The target was an alanine racemase N-terminal domain-containing protein.

Target sequence: MALTLYVDTARWRAHHKHVQEQFPGLVPVCKGNGYGFGHERLAEEATRLGSDVLAVGTTYEAARIKDWFGGDLLVLTPYRRGEEPVPLPDRVIRSVSSIDGVYGLVGARVVIEVMSSMKRHGVSEQELAQLHAAIENVRLEGFAIHLPLDRTDGSDAVEEVIGWMDRLRAARLPLHTMFVSHLKAEELARLQQQFPQTRFRARIGTRLWLGDHDATQYSGAVLDVTRVAKGDRFGYRQQKAASDGFLVVVAGGTSHGVGLEAPKALHGVMPRAKGVARAGLATVNRNLSPFVWGGKQRWFAEPPHMQVSILFVPSDAPEPKVGDELVAHLRHTTTQFDRIVDR

Starting minibinder sequence: SAEAIERRHQAFADANIDDVDELDAMLAEQFGDEVREFFQVANDDDVTVEEFIEALRKMIRIFQTLLRQAKNPNVRELLRLLIELFRELVRELQ

Structure prediction before any mutation:
Amino acid sequence: MALTLYVDTARWRAHHKHVQEQFPGLVPVCKGNGYGFGHERLAEEATRLGSDVLAVGTTYEAARIKDWFGGDLLVLTPYRRGEEPVPLPDRVIRSVSSIDGVYGLVGARVVIEVMSSMKRHGVSEQELAQLHAAIENVRLEGFAIHLPLDRTDGSDAVEEVIGWMDRLRAARLPLHTMFVSHLKAEELARLQQQFPQTRFRARIGTRLWLGDHDATQYSGAVLDVTRVAKGDRFGYRQQKAASDGFLVVVAGGTSHGVGLEAPKALHGVMPRAKGVARAGLATVNRNLSPFVWGGKQRWFAEPPHMQVSILFVPSDAPEPKVGDELVAHLRHTTTQFDRIVDR
Amino acid sequence: SAEAIERRHQAFADANIDDVDELDAMLAEQFGDEVREFFQVANDDDVTVEEFIEALRKMIRIFQTLLRQAKNPNVRELLRLLIELFRELVRELQ
């Protein structure tokens, strides 16, 4: 009796192959909670795809994932000189975004990130002349650019990459591989055609693992059902049932991420207005759960517990039974499951 | 304003549980599906400002309908607070 991640494995893997065909040289990304699948599972799937490089978030992730993936591991978090060492094998490649960081990586395999319009990490155009001396004692695997998802000024993502390709070539830096993010397949193909001596490799996470929404499904098992009449008291706060129905205990609670919201980009007043409206309705015992039963999302009867949620199902819906499963509309990147099941 | 919204929110937090339960029952009996639809709109990141304003206005009409029915003066006050809260949200989005 569990919160289960179901995977239609044939469908899921067919999507992986489709993405791989669109993006020659694909580098799968395995970071965070493994996009809801876990690190071991994604390492296995990257191996199945024949990937030679798997991108990971941190050196700590690399230290765990190395036992499940036999190829090279590209650590995406940039090296900072003086950071605590993590013992890692030679097949680990470090991202670096500063001249000082390159000097700290003598003998290491490195990818140098250039400063994109994201303005998060990267060497600047003005720093390129300094790279010649800095790279003498590293094993340069290539350069990387991390692009924004949205472009509000009408600028073209391909033009940004071309600009950096031109700067790197003018600086006479070795440019055999460019790792990129957030490009369409046709955009990558344009770059590859324009710069045939450089291999462009797309680093892809979400579009690879979560691109077919029908390949995966969370479901919570019914652990208990209690019939209630209108006015019956229940729960920690002894609130009254609003109508006849069922209190349904389902697997999946706050420890799994149920009832928790991840921050989103905040533009203007819309996200705030939505939050205030939801909070207003919560004061009258209305909080919609992610669980679906009888074609409808059901209400939390009270705030979710650590391991379970309690739902209110009205008497005009089909009566749930212990062992039934409710589909749960949960965000993969913030959800923990009890088990994964291929089907 | 943010201060006005917070004052209304605090008034809800001080409400008697029996009055909250009465209002909940009225909503569930008559407008359960409409309240569910509102949450689905509020949880949808792709909804336009105009669509959300219309959802807010629909909820205001629901609260006004219940206000015409309600006899309990404390439930009536909770409904007025919800109406004013949702009206302020519409004004801030326009």
């Amino acid at each position: 009796m569990a919160l289960t991640l179901y995977v239609d494995t044939a469908r899921w893997r067919a999507h992986h192959k489709h993405v791989q065909e669109q993006f020659p040289g694909l580098v799968p990304v395995c970071k965070g909670n493994g996009y809801g699948f876990g690190h071991e599972r994604l390492a296995e799937e990257a191996t199945r795809l024949g990937s030679d490089v798997l991108a990971v978030g941190t050196t700590y992730e690399a230290a765990r994932i190395k036992d499940w993936f036999g190829g090279d591991l590209l650590v995406l978090t940039p090296y900072r000189r003086g950071e605590e060492p993590v013992p890692l094998p030679d097949r680990v490649i470090r991202s670096v975004s500063s001249i000082d960081g390159v000097y700290g990586l003598v003998g290491a395999r490195v990818v140098i990130e250039v400063m994109s319009s994201m303005k998060r990490h990267g060497v600047s155009e003005q720093e390129l002349a300094q790279l010649h001396a800095a790279i003498e004692n590293v094993r340069l695997e290539g350069f990387a650019i991390h692009l924004p998802l949205d472009r509000t000024d009408g600028s073209d993502a391909v033009e940004e990459v071309i600009g950096w390709m031109d700067r790197l070539r003018a600086a006479r830096l070795p440019l055999h591989t460019m790792f990129v993010s957030h490009l369409k397949a046709e955009e990558l193909a344009r770059l590859q055609q324009q710069f045939p001596q450089t291999r462009f490799r797309a680093r892809i996470g979400t579009r690879l693992w979560l691109g077919d929404h029908d390949a995966t499904q969370y479901s919570g098992a019914v652990l208990d059902v209690t019939r209630v009449a209108k006015g019956d008291r229940f729960g920690y706060r002894q609130q009254k049932a609003a109508s006849d129905g069922f209190l349904v205990v389902v697997a999946g609670g706050t420890s799994h991420g149920v009832g928790l919201e991840a921050p989103k980009a905040l533009h203007g007043v819309m996200p705030r207005a939505k939050g205030v409206a939801r909070a207003g309705l919560a004061t009258v015992n209305r909080n919609l759960s992610p669980f679906v039963w009888g074609g409808k999302q059901r209400w939390f009867a009270e705030p979710p517990h650590m391991q379970v949620s309690i739902l209110f199902v009205p008497s005009d819906a089909p009566e749930p039974k212990v062992g039934d499963e409710l589909v749960a509309h949960l965000r993969h990147t913030t959800t923990q499951f009890d088990r994964i099941v291929d089907r | 304003s943010a201060e006005a919204i917070e004052r209304r929110h605090q008034a809800f937090a001080d409400a008697n549980i029996d009055d909250v339960d009465e209002l909940d029952a009225m909503l569930a009996e008559q407008f359960g599906d409409e309240v569910r639809e509102f949450f689905q709109v509020a949880n949808d990141d792709d909804v336009t400002v105009e669509e959300f304003i219309e959802a807010l206005r629909k909820m205001i009409r629901i609260f006004q309908t219940l206000l015409r029915q309600a006899k309990n003066p404390n439930v009536r006050e909770l409904l007025r607070l919800l109406i004013e809260l949702f009206r302020e949200l519409v004004r801030e989005l326009q």

All structures and outcomes described here were computed, and none was measured by experiment.

Think of the first replacement, N43→H, as a downgrade to predicted binding. In the starting binder, N43 sat at the end of helix 2 and made a hydrogen bond to the target's R278. The histidine could not be placed reliably, so its contacts offered no explanation, although a bulkier ring may simply have been harder to fit there than the small amide. The starting sequence remained the working design.

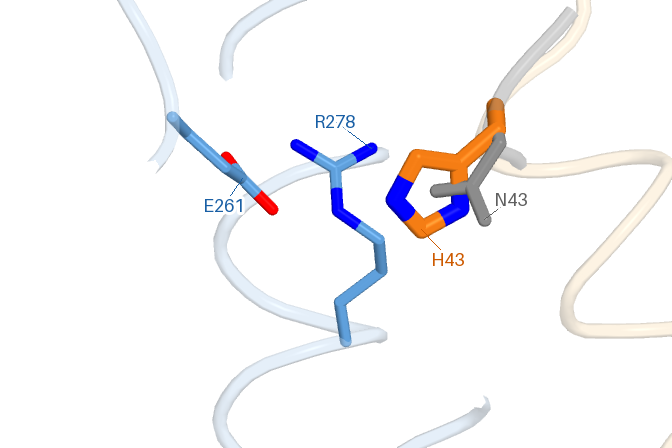
N43→H beside the target's E261 and R278, with the old side chain in gray, the new one in orange and target residues in blue. Each close-up shows one of several predicted models, with close polar atoms joined by dashes; some don't hold up in repeat predictions, and the text doesn't count them.

G32→V seemed to enhance predicted affinity. The glycine, in binder helix 2, had only grazed the target's W299, whereas valine packed against it. Farther along the helix, the binder's F39 also picked up a contact with the target's N287. The likely benefit was having a side chain that could reach the tryptophan, and replacing a flexible glycine may have steadied the helix too. V32 went into the working design.

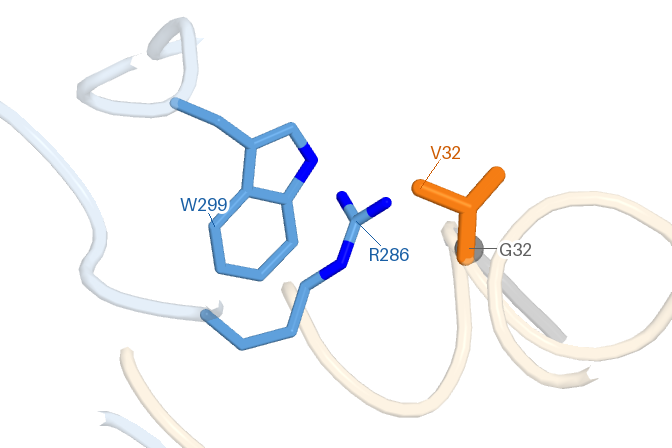
G32→V, shown with the target's R286 and W299.

Note that F39→Q was expected to weaken the complex with the target. From helix 2, the phenylalanine had lain against a broad target patch formed by R278, L281, R286, N287, L288 and W299. Glutamine still touched L281, L288 and W299 and hydrogen-bonded to the backbone of R286 and L288, while the binder's Q40 gained a hydrogen bond to the target's Q297. However, position 39 no longer reached R278, the binder's F63 and F86 came away from L281, and its D24 stopped packing against the target's N285. Apparently the new hydrogen bonds did not repay the loss of nonpolar packing, and the glutamine was dropped.

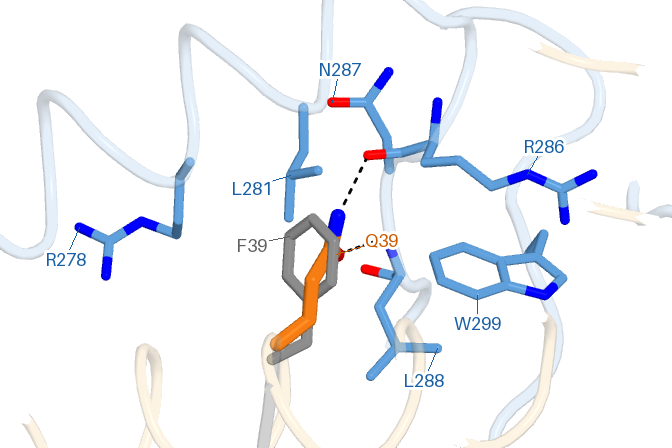
F39→Q among the target's R278, L281, R286, N287, L288 and W299.

F39→M, at the same position, counted as an upgrade to modelled binding. Methionine gave up the ring's contacts with the target's R286 and N287 but kept those with R278, L281, L288 and W299. Nearby, the binder's V35 now reached L281, and its Q40 hydrogen-bonded to the target's Q297. That bond had also appeared with glutamine, so it was unlikely to be the whole explanation. More plausibly, a flexible nonpolar chain fitted this patch better than either a rigid ring or a polar amide. M39 joined V32 in the working design.

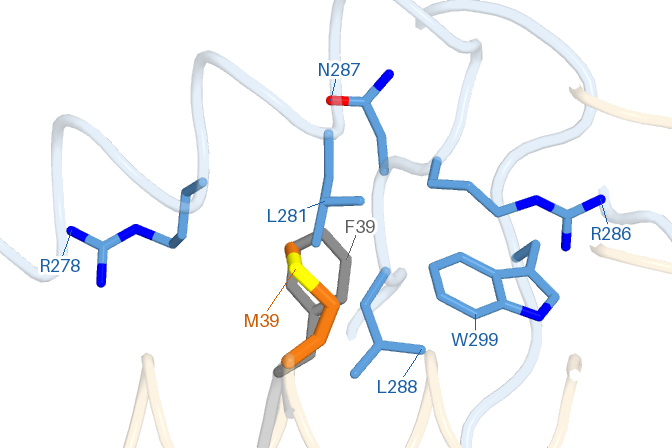
F39→M among the target's R278, L281, R286, N287, L288 and W299.

F38→Y appeared to diminish predicted affinity sharply. F38, in binder helix 2, had rested on A277 and L281, along the nonpolar face of a target helix. The tyrosine's position was too uncertain to interpret. One possibility is that its added hydroxyl found neither room nor a polar partner on that face, but the contacts could not establish this. The working design kept F38.

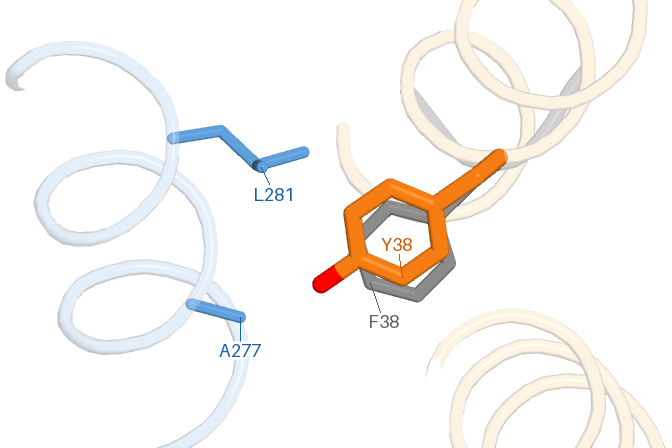
F38→Y next to the target's A277 and L281.

N43→D was expected to make the complex weaker. At the end of binder helix 2, aspartate turned the asparagine's hydrogen bond with the target's R278 into a salt bridge. Packing was lost elsewhere, though: the binder's I17, D21 and F63 separated from the target's Q239, K240 and L281, respectively. Those losses may have outweighed the charge pair, although it was unclear how they arose so far from the replacement. N43 stayed.

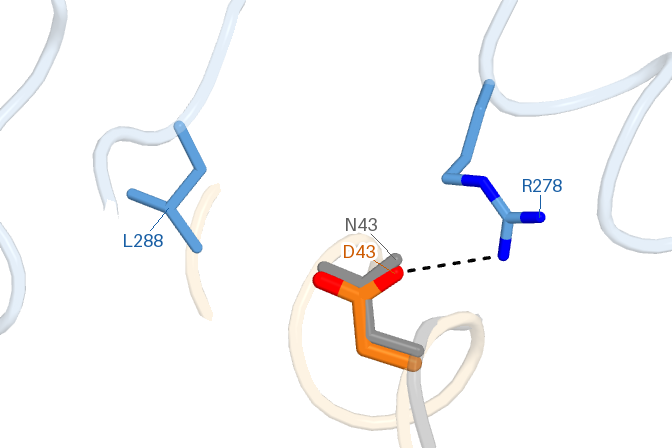
N43→D, shown with the target's R278 and L288.

Think of F52→D as a large downgrade to computed binding. From binder helix 3, F52 had covered the target's M270, A273 and K274. Aspartate still touched M270 and formed a salt bridge with K274, but it no longer reached A273. Elsewhere, the binder's D18 lost its salt bridge to the target's R233, and its I17 and D21 lost their packing against the target's Q239. New contacts, from binder D24 to target R286 and from binder M59 to target L281, did not compensate. A short charged group was probably a poor substitute for a ring on this largely nonpolar surface, and F52 was retained.

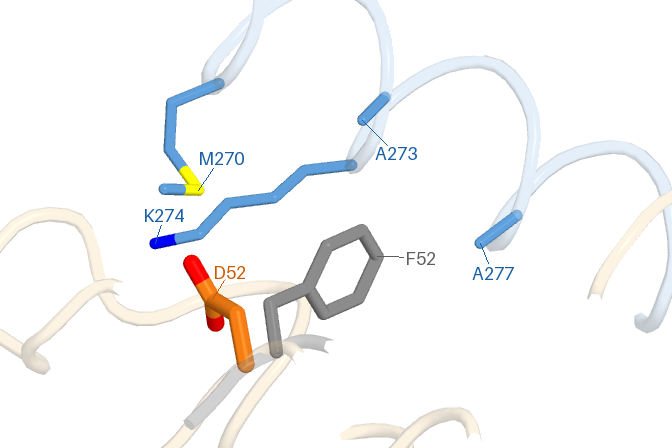
F52→D beside the target's M270, A273, K274 and A277.

V32→D seemed to raise affinity in the predictions. Where valine had simply leaned on the target's W299 from helix 2, aspartate hydrogen-bonded to the tryptophan and formed a salt bridge with the target's R286. The binder's D24 also gained a backbone hydrogen bond with R286. Taken together, glycine, valine and aspartate suggested that reaching this site helped, and that pairing with its indole NH and positive charge helped more. D32 replaced V32 in the working design, alongside M39.

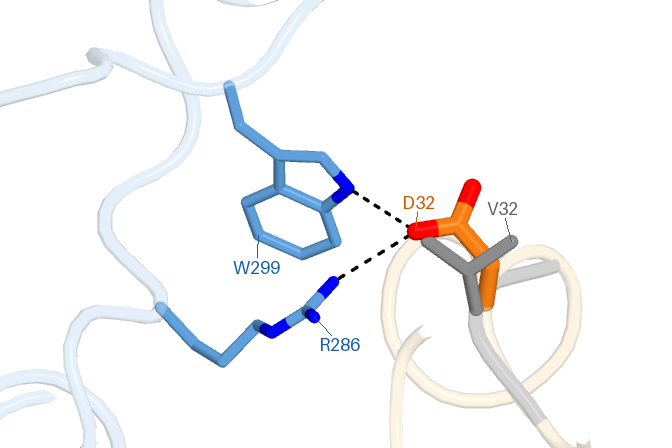
V32→D next to the target's R286 and W299.

Note that Q40→K was expected to leave the strength of the complex essentially unchanged. The glutamine, in binder helix 2, had hydrogen-bonded to the target's Q297, while lysine made only glancing contact with that residue and the target's L288. The bond therefore seemed to be worth little, as is common when water can satisfy the same polar groups. With nothing clearly gained, the working design kept Q40.

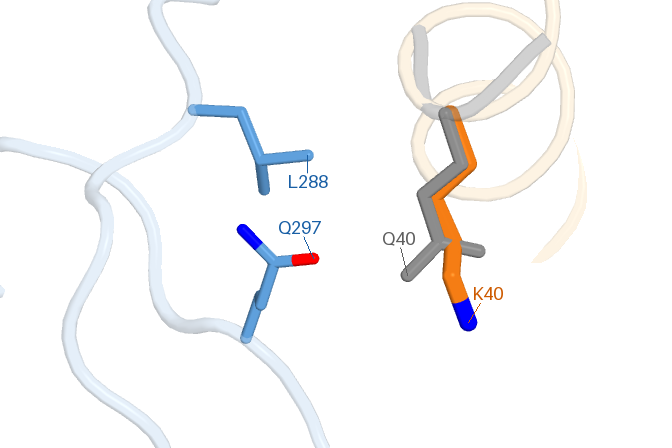
Q40→K, shown with the target's L288 and Q297.

A28→H amounted to a neutral replacement for predicted binding. The alanine in binder helix 2 had scarcely reached the target's A242 and R286. Histidine packed against both, extended to the target's W299 and F312, and hydrogen-bonded to R286. These richer contacts did not explain the flat outcome, though the cost of burying a polar ring might have offset them. The histidine was not carried forward.

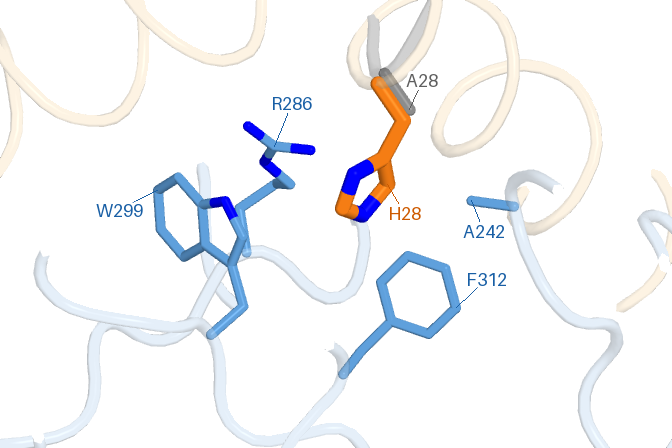
A28→H among the target's A242, R286, W299 and F312.

T48→R seemed to leave modelled affinity intact. This position lay in the binder loop leading into helix 3, and threonine and arginine alike only brushed the target's M270. The longer, charged side chain found no new partner, which was consistent with a position at the margin of the interface. T48 stayed in the working design.

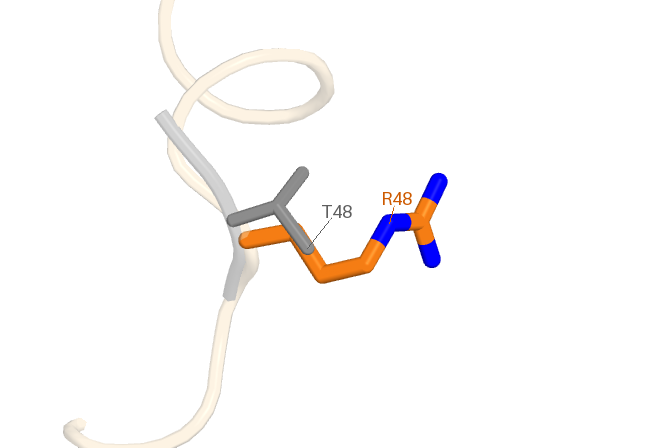
T48→R on the binder, with no target residue close enough to be drawn.

With F86→L, the complex was expected to be about as strong as before. F86, in binder helix 4, had packed against the target's A277 and L281. Leucine made no consistent contact with the target, and the binder's V35 also lost touch with L281. The contacts alone did not account for this tolerance, but the binder's F38 covered the same target residues and may have made the ring at 86 dispensable. The working design was left as it was.

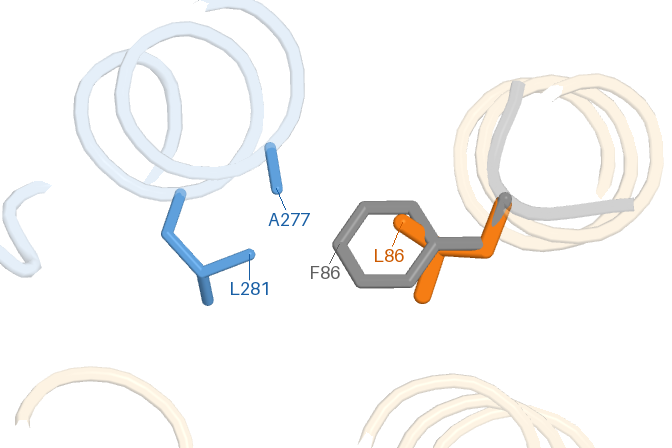
F86→L beside the target's A277 and L281.

Think of I17→R as an upgrade to predicted binding. Near the start of binder helix 2, isoleucine had packed against the target's R237 and Q239. Arginine kept only the R237 contact and brought like charges close together, so the local chemistry did not explain the gain. Other changes appeared in binder helix 1, where E3 now touched the target's V276, and E6 packed against the target's A279 and hydrogen-bonded to its T283. Meanwhile, the binder's F12 left T283 and its L85 left V276. The benefit may have come indirectly, from helix 1 settling differently on the target. R17 joined D32 and M39 in the working design.

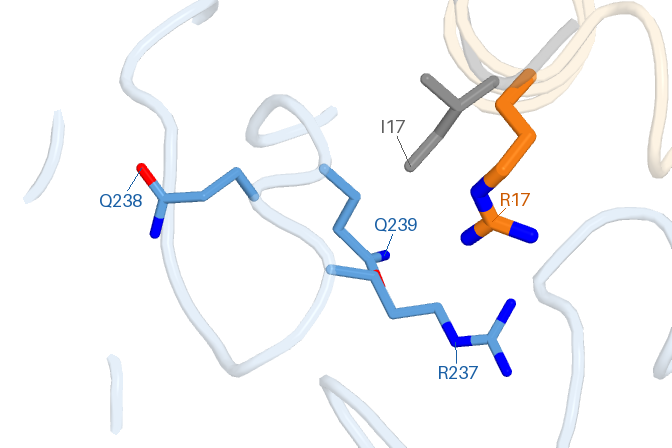
I17→R, shown with the target's R237, Q238 and Q239.

E92→F appeared to leave computed affinity much where it was. In the working design, this glutamate in helix 4 only skimmed the target's V269. Phenylalanine lay against the target's V269, R272 and A273, and the binder's L85 regained its contact with the target's V276. As at binder position 28, extra packing brought no clear advantage, for reasons the contacts did not reveal. E92 was kept.

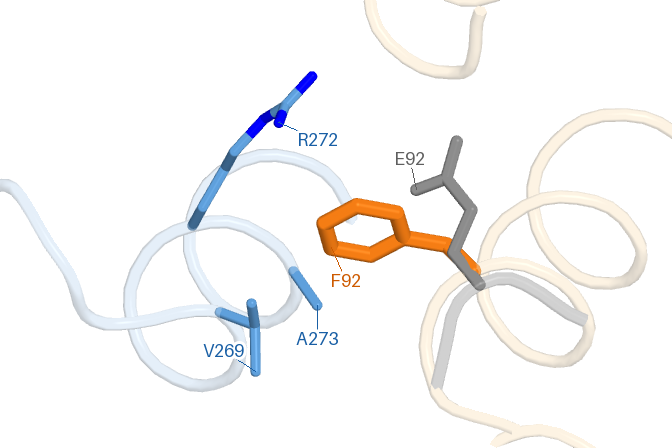
E92→F next to the target's V269, R272 and A273.

The best design overall carried I17→R + G32→D + F39→M. Its predicted binding ranked far above that of the starting sequence, and its interface was modelled with confidence.

Final sequence: SAEAIERRHQAFADANRDDVDELDAMLAEQFDDEVREFMQVANDDDVTVEEFIEALRKMIRIFQTLLRQAKNPNVRELLRLLIELFRELVRELQ

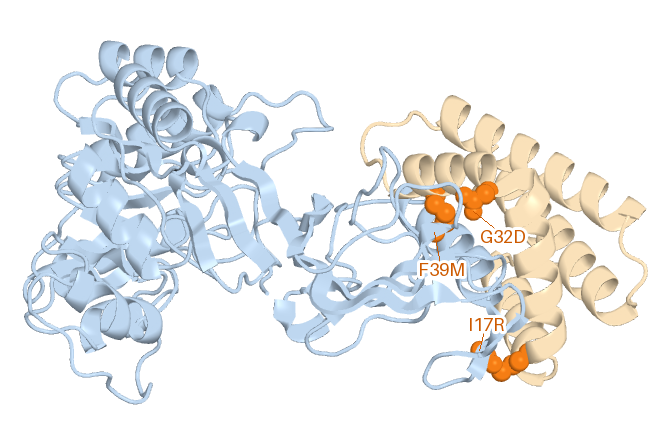
The whole final complex, with the target in pale blue, the binder in pale orange and the side chains that differ from the start as orange spheres.

For this target, the predictions favored a binder that covered the helical surface from the target's V269 to V284 with nonpolar side chains. Phenylalanine was strongly preferred over tyrosine at binder position 38, facing the target's A277 and L281, and over aspartate at 52, facing its M270, A273 and K274. Binder position 39 did best with flexible, nonpolar methionine among the target's R278, L281, L288 and W299. The binder's L82, L89 and L93 extended the nonpolar face, although they were never varied.

Against the target's loops, the predictions favored well-placed polar groups, notably aspartate at binder position 32, paired with the target's R286 and W299. They also preferred arginine to isoleucine at binder position 17, perhaps indirectly, and asparagine to histidine or aspartate at 43. The replacements tried at binder positions 28, 40, 48, 86 and 92 made little difference. What the predictions argued against was adding polarity at 38, 39 or 52, even where it supplied a new hydrogen bond or salt bridge.